# Nanobody design against a Marinomonas anti-sigma factor antagonist

The target is an anti-sigma factor antagonist from an unclassified Marinomonas.

Target sequence: MIMQTQYDEKKHALVIQIEGRFDFSCHKAFKDAYSSVESNCKFELDMTKVTYVDSSALGMLLLLRDYAGGDQGEIVLSHCNDAVEKILRIANFDRLFSLH

Starting nanobody (numbered sequentially, like the target): QVQLVESGGGLVQAGGSLRLSCAASGRTFSIDYMGWFRQAPGKEREFVAAINSEGDLLYYADSVKGRFTISRDNAKNTVYLQMNSLKPEDTAVYYCAASGTSPIRFYRPEEYNYWGQGTQVTVSS

Predicted starting complex, target first:
Amino acid sequence: MIMQTQYDEKKHALVIQIEGRFDFSCHKAFKDAYSSVESNCKFELDMTKVTYVDSSALGMLLLLRDYAGGDQGEIVLSHCNDAVEKILRIANFDRLFSLH
Amino acid sequence: QVQLVESGGGLVQAGGSLRLSCAASGRTFSIDYMGWFRQAPGKEREFVAAINSEGDLLYYADSVKGRFTISRDNAKNTVYLQMNSLKPEDTAVYYCAASGTSPIRFYRPEEYNYWGQGTQVTVSS
Repeated sequence: MIMQTQYDEKKHALVIQIEGRFDFSCHKAFKDAYSSVESNCKFELDMTKVTYVDSSALGMLLLLRDYAGGDQGEIVLSHCNDAVEKILRIANFDRLFSLH
Repeated sequence: QVQLVESGGGLVQAGGSLRLSCAASGRTFSIDYMGWFRQAPGKEREFVAAINSEGDLLYYADSVKGRFTISRDNAKNTVYLQMNSLKPEDTAVYYCAASGTSPIRFYRPEEYNYWGQGTQVTVSS
């Protein structure tokens, strides 16, 4: 698993690109990534290279949402493959996050 | 207790490439994050890129996205910054920096405990 971030201070936005398995092994890196910027930042998770998600990943997304201010937060999950998107929609995460 | 030595700076034409290296020595086990900042004359030091000790979390400033790549070789305690498609705006002294803990705000210089002497990068048009 590799996480790459880009931060635009002027736009107040963080993009996190995740490669490989998004499971509990990512916990420290993911928390370090999003908690390293102010909670009112815009967040985008680029899921293009994500091959797998599990219940731990769903929990980590909820922790990001809590960090970002819940309903007030701006969080986009982009480029999910069909299997990942299906898991997210079954969990009703399309009501909590913007899926592209 | 930790010394950082940069190398690889120089003069290059716009559109060119340079690769910076930062070798860490001393108590390197105390380092968690390493990265690069830069400072142009009359401007404040600004964040460029950083990488954690595991090599699995990379940070970039948006201004260098897609042009610069940070990497590390833990066997050599060395971090690299590959700078491609260089622009005159990239002209600055580049500083290697390191932190013993996860930075609370990775883009802030005050989060980093150790600093190198800097290496000049000059991009001519």

All structures and binding outcomes here are computational predictions, not measurements.

## Round 1

The binder receives Leu57 to Arg in CDR2 and Arg105 to Ile in CDR3. Leu57 rests against target Met3, Ala29, Asp32 and Ala33, and Arg105 against target Val37 and Glu38. Predicted binding is much weaker than for the starting design, which remains the baseline. No reliable pose emerges. A charged side chain probably suits the largely nonpolar surface under Leu57 poorly.

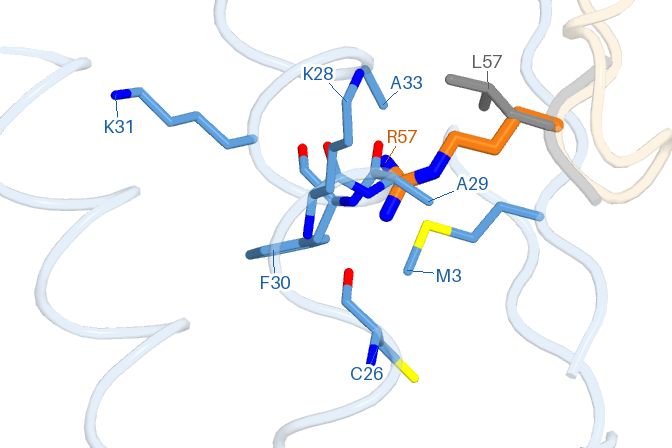
Leu57 to Arg, overlaid on the baseline pose near target Met3, Ala29 and Ala33, with the old side chain gray, the new orange and target residues blue. The close-ups each come from a single predicted structure, whose polar contacts are dashed; the text counts only contacts that most of the models share.

## Round 2

The binder's Asp32 to Ser, in CDR1, accompanies Tyr59 to Gly. The aspartate only grazes target Lys28, while Tyr59 contacts target Thr5 and Ser36 and hydrogen-bonds to the target's Asp32 backbone. Computed binding goes down sharply, and the placement is uncertain. Removing the tyrosine ring, which spans a target strand and helix, is the likelier cause.

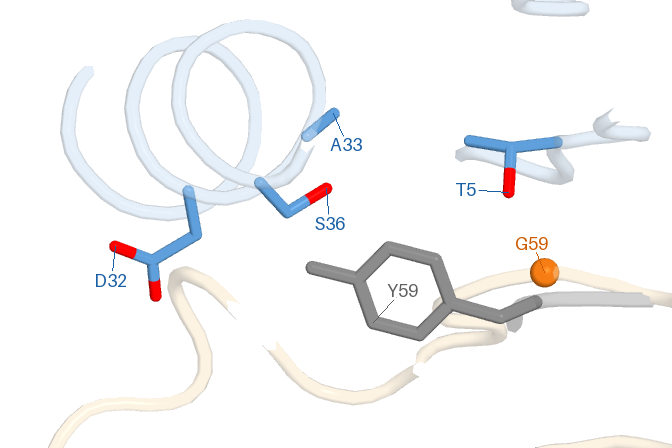
Tyr59 to Gly, overlaid on the baseline pose near target Thr5, Asp32 and Ser36.

## Round 3

Leu57 to Trp, Tyr59 to Asn and Phe106 to Asn are combined. The first two residues lie between the target's strand and helix, and Phe106 covers target Tyr7, Ser36 and Val37. The set is predicted to be damaging. Trp57 and Asn59 both hydrogen-bond to target Thr5, but Trp57 leaves Met3 and Ala29, and Asn106 finds no stable partner. The new bonds apparently cannot repay the lost packing.

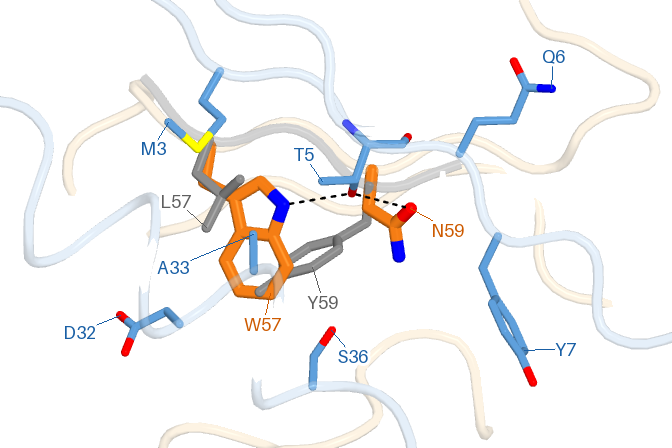
Leu57 to Trp and Tyr59 to Asn, with target Met3, Thr5, Asp32 and Ser36.

## Round 4

Tyr33 to His alters a hydrogen-bond donor to target Asp32, and Leu57 to Phe alters the residue over target Met3 and Ala29. Predicted binding is far weaker, with no dependable pose. A rigid ring may fit less well than branched leucine, though histidine could also contribute.

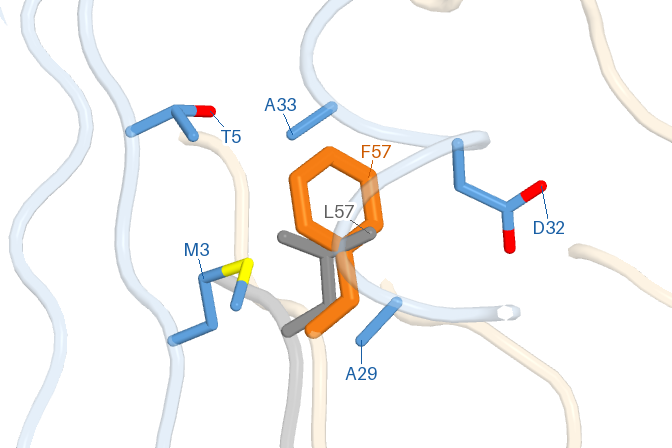
Leu57 to Phe, with target Met3, Ala29, Asp32 and Ala33.

## Round 5

Gly55 to Gln changes a CDR2 residue that just brushes target Ile2, and Leu57 to Glu changes the contact with target Met3 and the helix. Computed binding goes down steeply, leaving the pose unresolved. Glutamate would put negative charge beside target Asp32 and against nonpolar residues, both plausible costs.

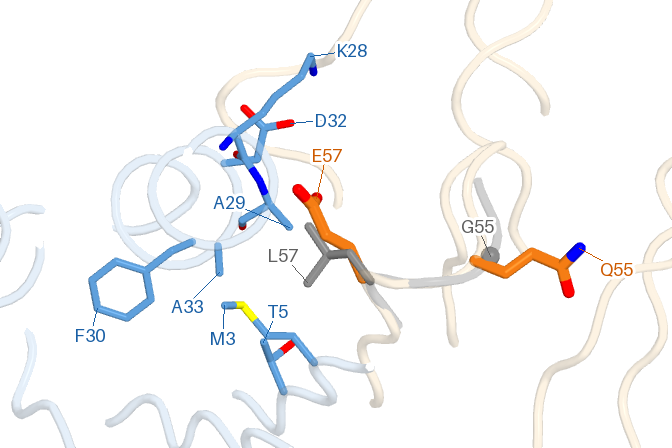
Leu57 to Glu and Gly55 to Gln, overlaid on the baseline pose near target Met3, Ala29 and Asp32.

## Round 6

The mutations are Asp56 to Tyr, Leu57 to Met and Phe106 to Glu. Asp56 pairs its backbone with that of target Met3, Leu57 lies on Met3 and the helix, and Phe106 on target Tyr7, Ser36 and Val37. Together they are predicted to be severely damaging. No trustworthy pose explains why, although Glu106 brings acid to a surface that already carries target Asp32 and Glu38.

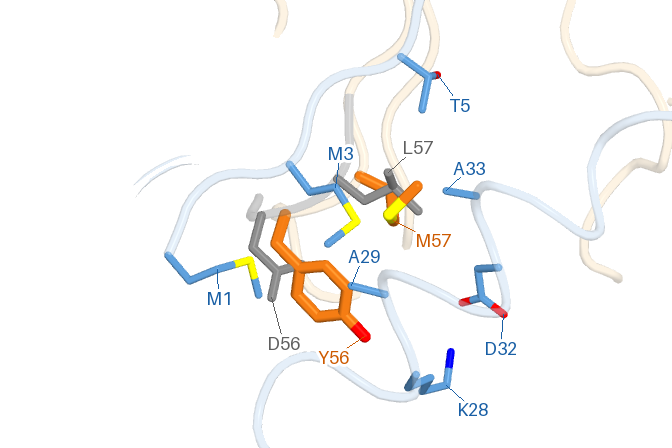
Leu57 to Met and Asp56 to Tyr, with target Met1, Met3, Ala29 and Asp32.

## Round 7

Asp56 to Asn and Leu58 to Ile affect residues whose backbones pair with the target strand at Met3 and Thr5; Leu58 also touches target Gln4. Arg108 to Leu replaces the salt-bridge partner of target Glu38. Predicted binding is weaker. The pairing survives and Asn56 reaches target Met1, but the Gln4 contact and salt bridge disappear, and Tyr59 slips off the helix. These losses probably outweigh the gain.

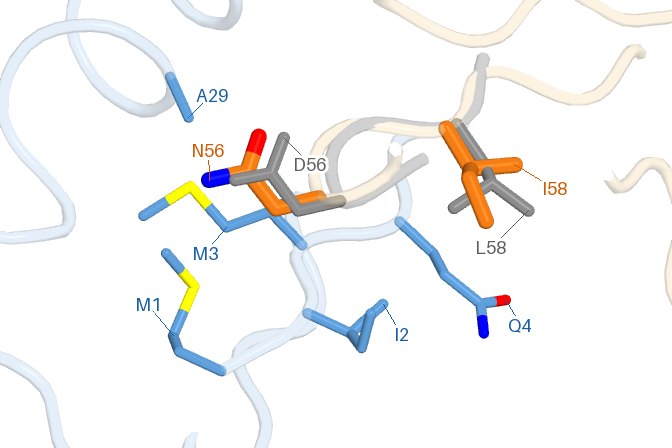
Leu58 to Ile and Asp56 to Asn, with target Met1, Met3 and Gln4.

## Round 8

Leu57 to Gln and Leu58 to Val change neighbors that contact, respectively, target Met3 and the helix, and the target strand from Met3 to Thr5. Computed binding goes down substantially, and no convincing complex forms. A polar amide at 57 and a shorter branch at 58 may both erode packing.

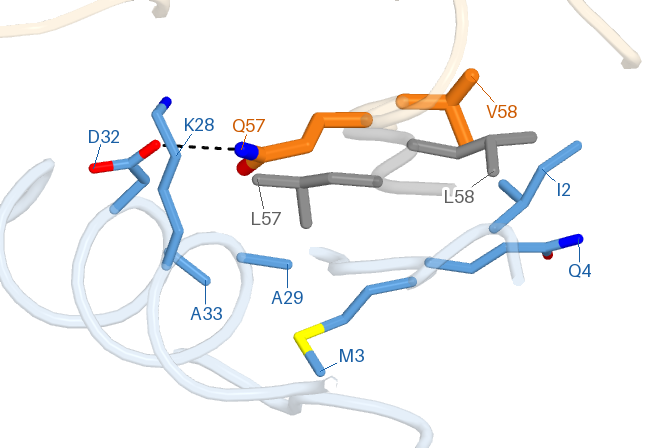
Leu57 to Gln and Leu58 to Val, with target Met3, Gln4, Ala29 and Ala33.

## Round 9

This round applies Asp56 to Tyr, Tyr59 to Phe and Tyr107 to Asn. The original residues engage the target's Met3 backbone; its Thr5, Asp32 and Ser36; and its Tyr7, respectively. The combination is predicted to be strongly damaging, and the pose is unreliable. Losing the Tyr59 hydroxyl, losing the Tyr107 ring or adding bulk at 56 could each matter.

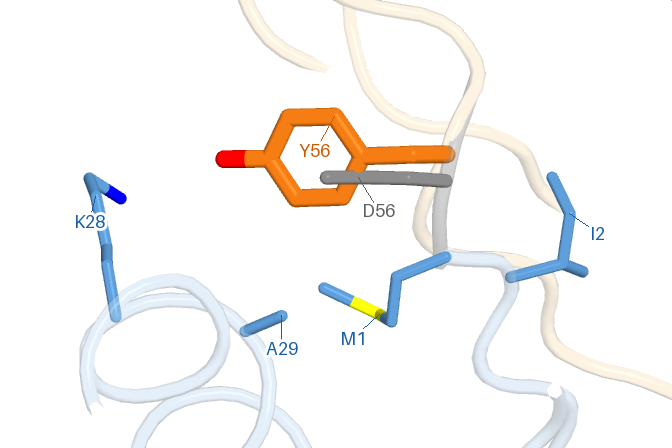
Asp56 to Tyr, with target Met1, Ile2, Lys28 and Ala29.

## Round 10

Phe29 to Ser, Tyr33 to Asp and Asp56 to Asn are made together. Phe29 has no lasting target contact, Tyr33 hydrogen-bonds to target Asp32, and Asp56 pairs with target Met3. Predicted binding is stronger, and this variant becomes the baseline.

Ser29 and Asp33 make no persistent contacts, while Asn56 keeps the backbone bond. Binder Pro103 now meets target Asp32 and Tyr107 meets target Val37, although Tyr59 loses its helix contacts. CDR3 may settle more closely, but the contacts do not single out a responsible mutation.

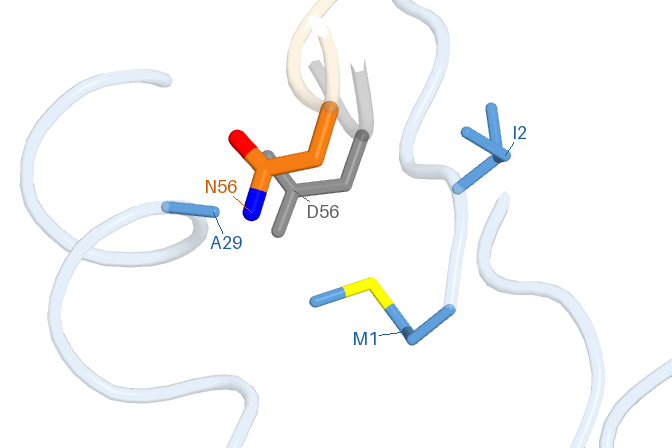
Asp56 to Asn, with target Met1, Ile2 and Ala29.

## Round 11

Leu58 to Thr is paired with Arg105 to Lys. Leu58 touches target Gln4, while Arg105 lies along target Ser36, Val37 and Glu38 and hydrogen-bonds to the Val37 backbone. Computed binding goes down relative to the new baseline. Thr58 keeps the strand pairing but not the Gln4 contact; Lys105 bonds to the target's Ser35 backbone and leaves Glu38. Both smaller side chains seem to cover less target surface.

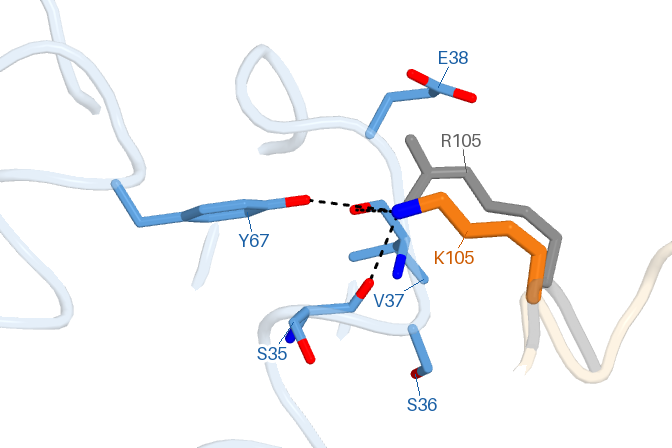
Arg105 to Lys, with target Ser35, Ser36, Val37 and Glu38.

## Round 12

Leu57 to Gly, Tyr107 to His and Arg108 to Pro replace residues contacting the target's Met3 patch, its Tyr7 and Val37, and its Glu38, respectively. Predicted binding is much weaker, without a settled pose. Glycine offers no side chain for packing and proline no charge, so two anchors are probably lost at once.

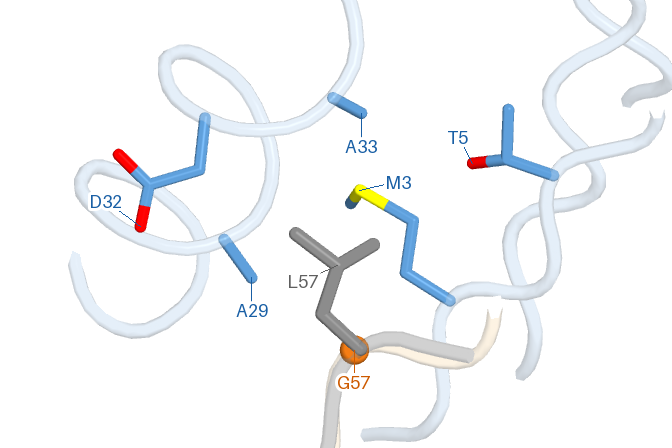
Leu57 to Gly, with target Met3, Ala29, Asp32 and Ala33.

## Round 13

The binder takes Asn56 to Gln, Tyr59 to Phe and Arg105 to Trp. In the baseline, these positions engage target Met3, Thr5, and Ser36 through Glu38, respectively. The trio is predicted to be highly damaging, and the placement is doubtful. Tryptophan may lack arginine's flexible reach to backbone carbonyls, but its effect cannot be separated.

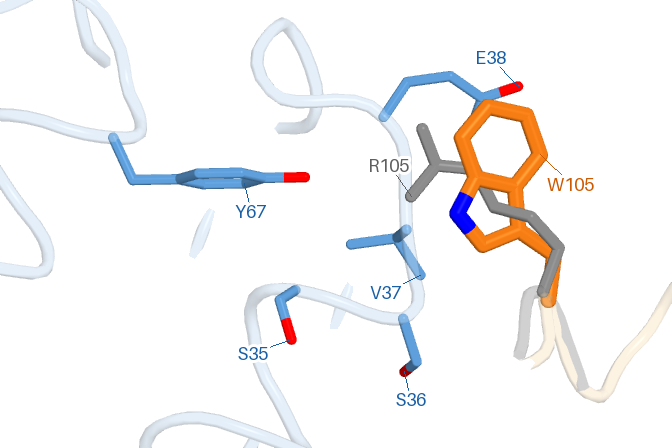
Arg105 to Trp, with target Ser36, Val37, Glu38 and Tyr67.

## Round 14

Asn56 to Gln lengthens the residue paired with target Met3, and Arg108 to Tyr replaces the one bridging to target Glu38. Computed binding goes down markedly, with no credible pose. Losing the salt bridge is one plausible cause; a poor fit for longer side chains at 56 is another.

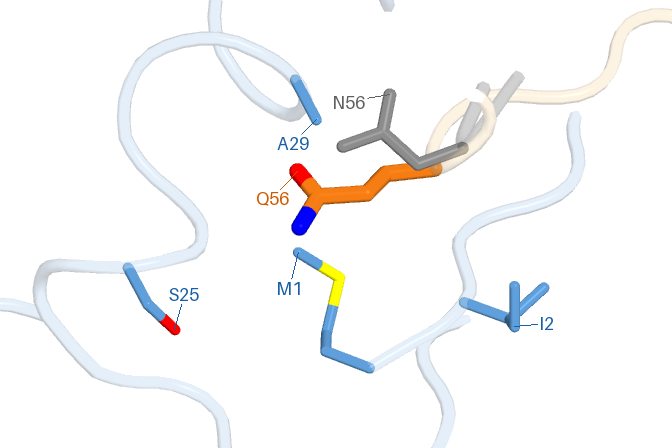
Asn56 to Gln, with target Met1, Ile2 and Ala29.

## Round 15

Gly55 to Leu and Ile104 to Val alter residues that only skim target Ile2 and Ser36, respectively. Predicted binding is weaker. Leu55 gains contact with target Lys28 and Ala29, and Val104 stays marginal. However, binder Pro103, Arg105 and Phe106 lose target Asp32, Glu38 and Tyr7, respectively, suggesting that the binder shifts at the expense of CDR3.

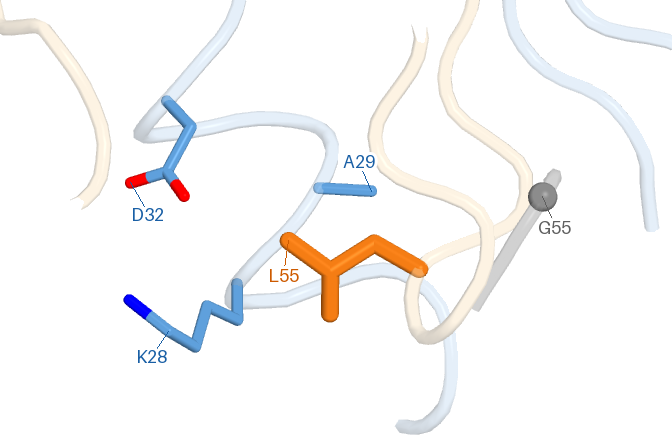
Gly55 to Leu, with the old binder overlaid on the new pose near target Lys28, Ala29 and Asp32.

## Round 16

CDR3 receives Pro103 to Arg, Arg105 to Asn and Arg108 to Met. These positions contact target Asp32, Ser36 through Glu38, and Glu38, respectively. The mutations are predicted to be very damaging. Arg103 and Asn105 scarcely reach the target, Met108 has no stable contact, and binder Tyr60 and Asp62 lose their backbone bonds to target Tyr7. Releasing CDR3 seemingly loosens the strand pairing too.

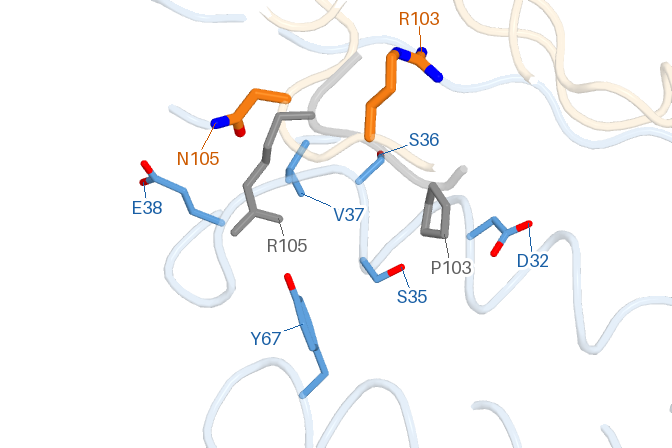
Arg105 to Asn and Pro103 to Arg, with target Asp32, Ser36, Val37 and Glu38.

## Round 17

Phe106 to Arg is combined with Asn113 to Asp. Phe106 sits on target Tyr7, Ser36 and Val37, whereas Asn113 has no regular target contact. Computed binding goes up, making this the baseline.

Arg106 forms a salt bridge with target Asp32, which binder Pro103 no longer touches. Tyr59 regains its helix contacts, and Arg105 trades packing on target Glu38 for a hydrogen bond to target Tyr67. Since Asp113 makes no steady contact, the new charge pair is the likelier explanation, though it is not tested alone.

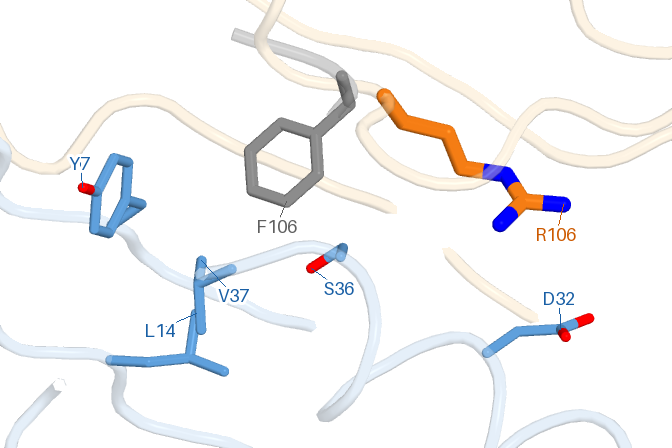
Phe106 to Arg, with target Tyr7, Asp32, Ser36 and Val37.

## Round 18

Leu58 to Phe and Tyr59 to Asp change the residue against target Gln4 and the one spanning target Thr5, Asp32 and Ser36. Predicted binding is weaker. Phe58 adds target Ile2 and Asp59 hydrogen-bonds to Thr5, but position 59 leaves the helix, Leu57 loses target Ala29, and Arg105 loses its bonds to the target backbone. Extra strand contacts apparently cannot replace those on the helix side.

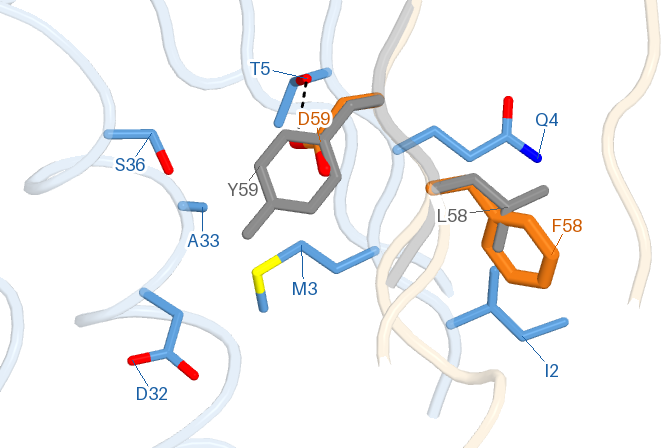
Leu58 to Phe and Tyr59 to Asp, with target Ile2, Gln4, Thr5 and Ser36.

## Final design and target preferences

The best design comes from round 17 and carries Phe29 to Ser, Tyr33 to Asp, Asp56 to Asn, Phe106 to Arg and Asn113 to Asp. Its predicted binding is much stronger than that of the starting nanobody, and its modelled interface is confident.

Final sequence: QVQLVESGGGLVQAGGSLRLSCAASGRTSSIDDMGWFRQAPGKEREFVAAINSEGNLLYYADSVKGRFTISRDNAKNTVYLQMNSLKPEDTAVYYCAASGTSPIRRYRPEEYDYWGQGTQVTVSS

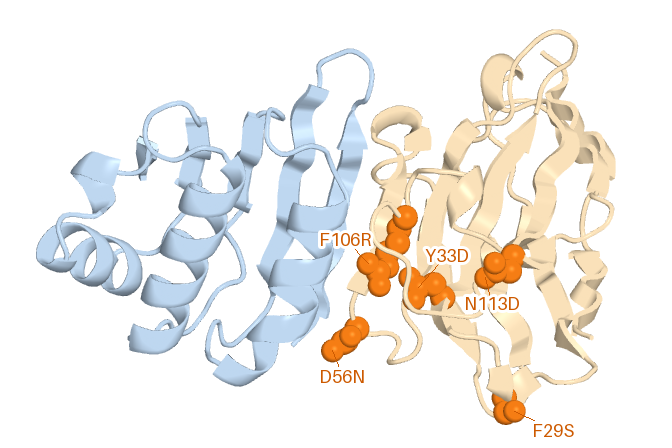
The final complex, with the target pale blue, the binder pale orange and side chains that differ from the start as orange spheres.

The predictions favor a binder that holds both the target's N-terminal strand and the adjacent helix. Binder Asn56, Leu58, Tyr60 and Asp62 pair through their backbones with target Met3, Thr5 and Tyr7. Leucine suits position 57, over target Met3, Ala29 and Ala33, and position 58, against Gln4. Tyrosine at 59 links strand to helix. In CDR3, the predictions favor Arg105 for hydrogen bonds at the helix end, Tyr107 for packing on target Tyr7 and Val37, and Arg106 and Arg108 for salt bridges to target Asp32 and Glu38.

They disfavor replacing Leu57, Leu58 or Tyr59, placing longer side chains at 55 or 56, and removing the arginines at 105 or 108. Because every round combines mutations, these preferences for individual positions remain inferences.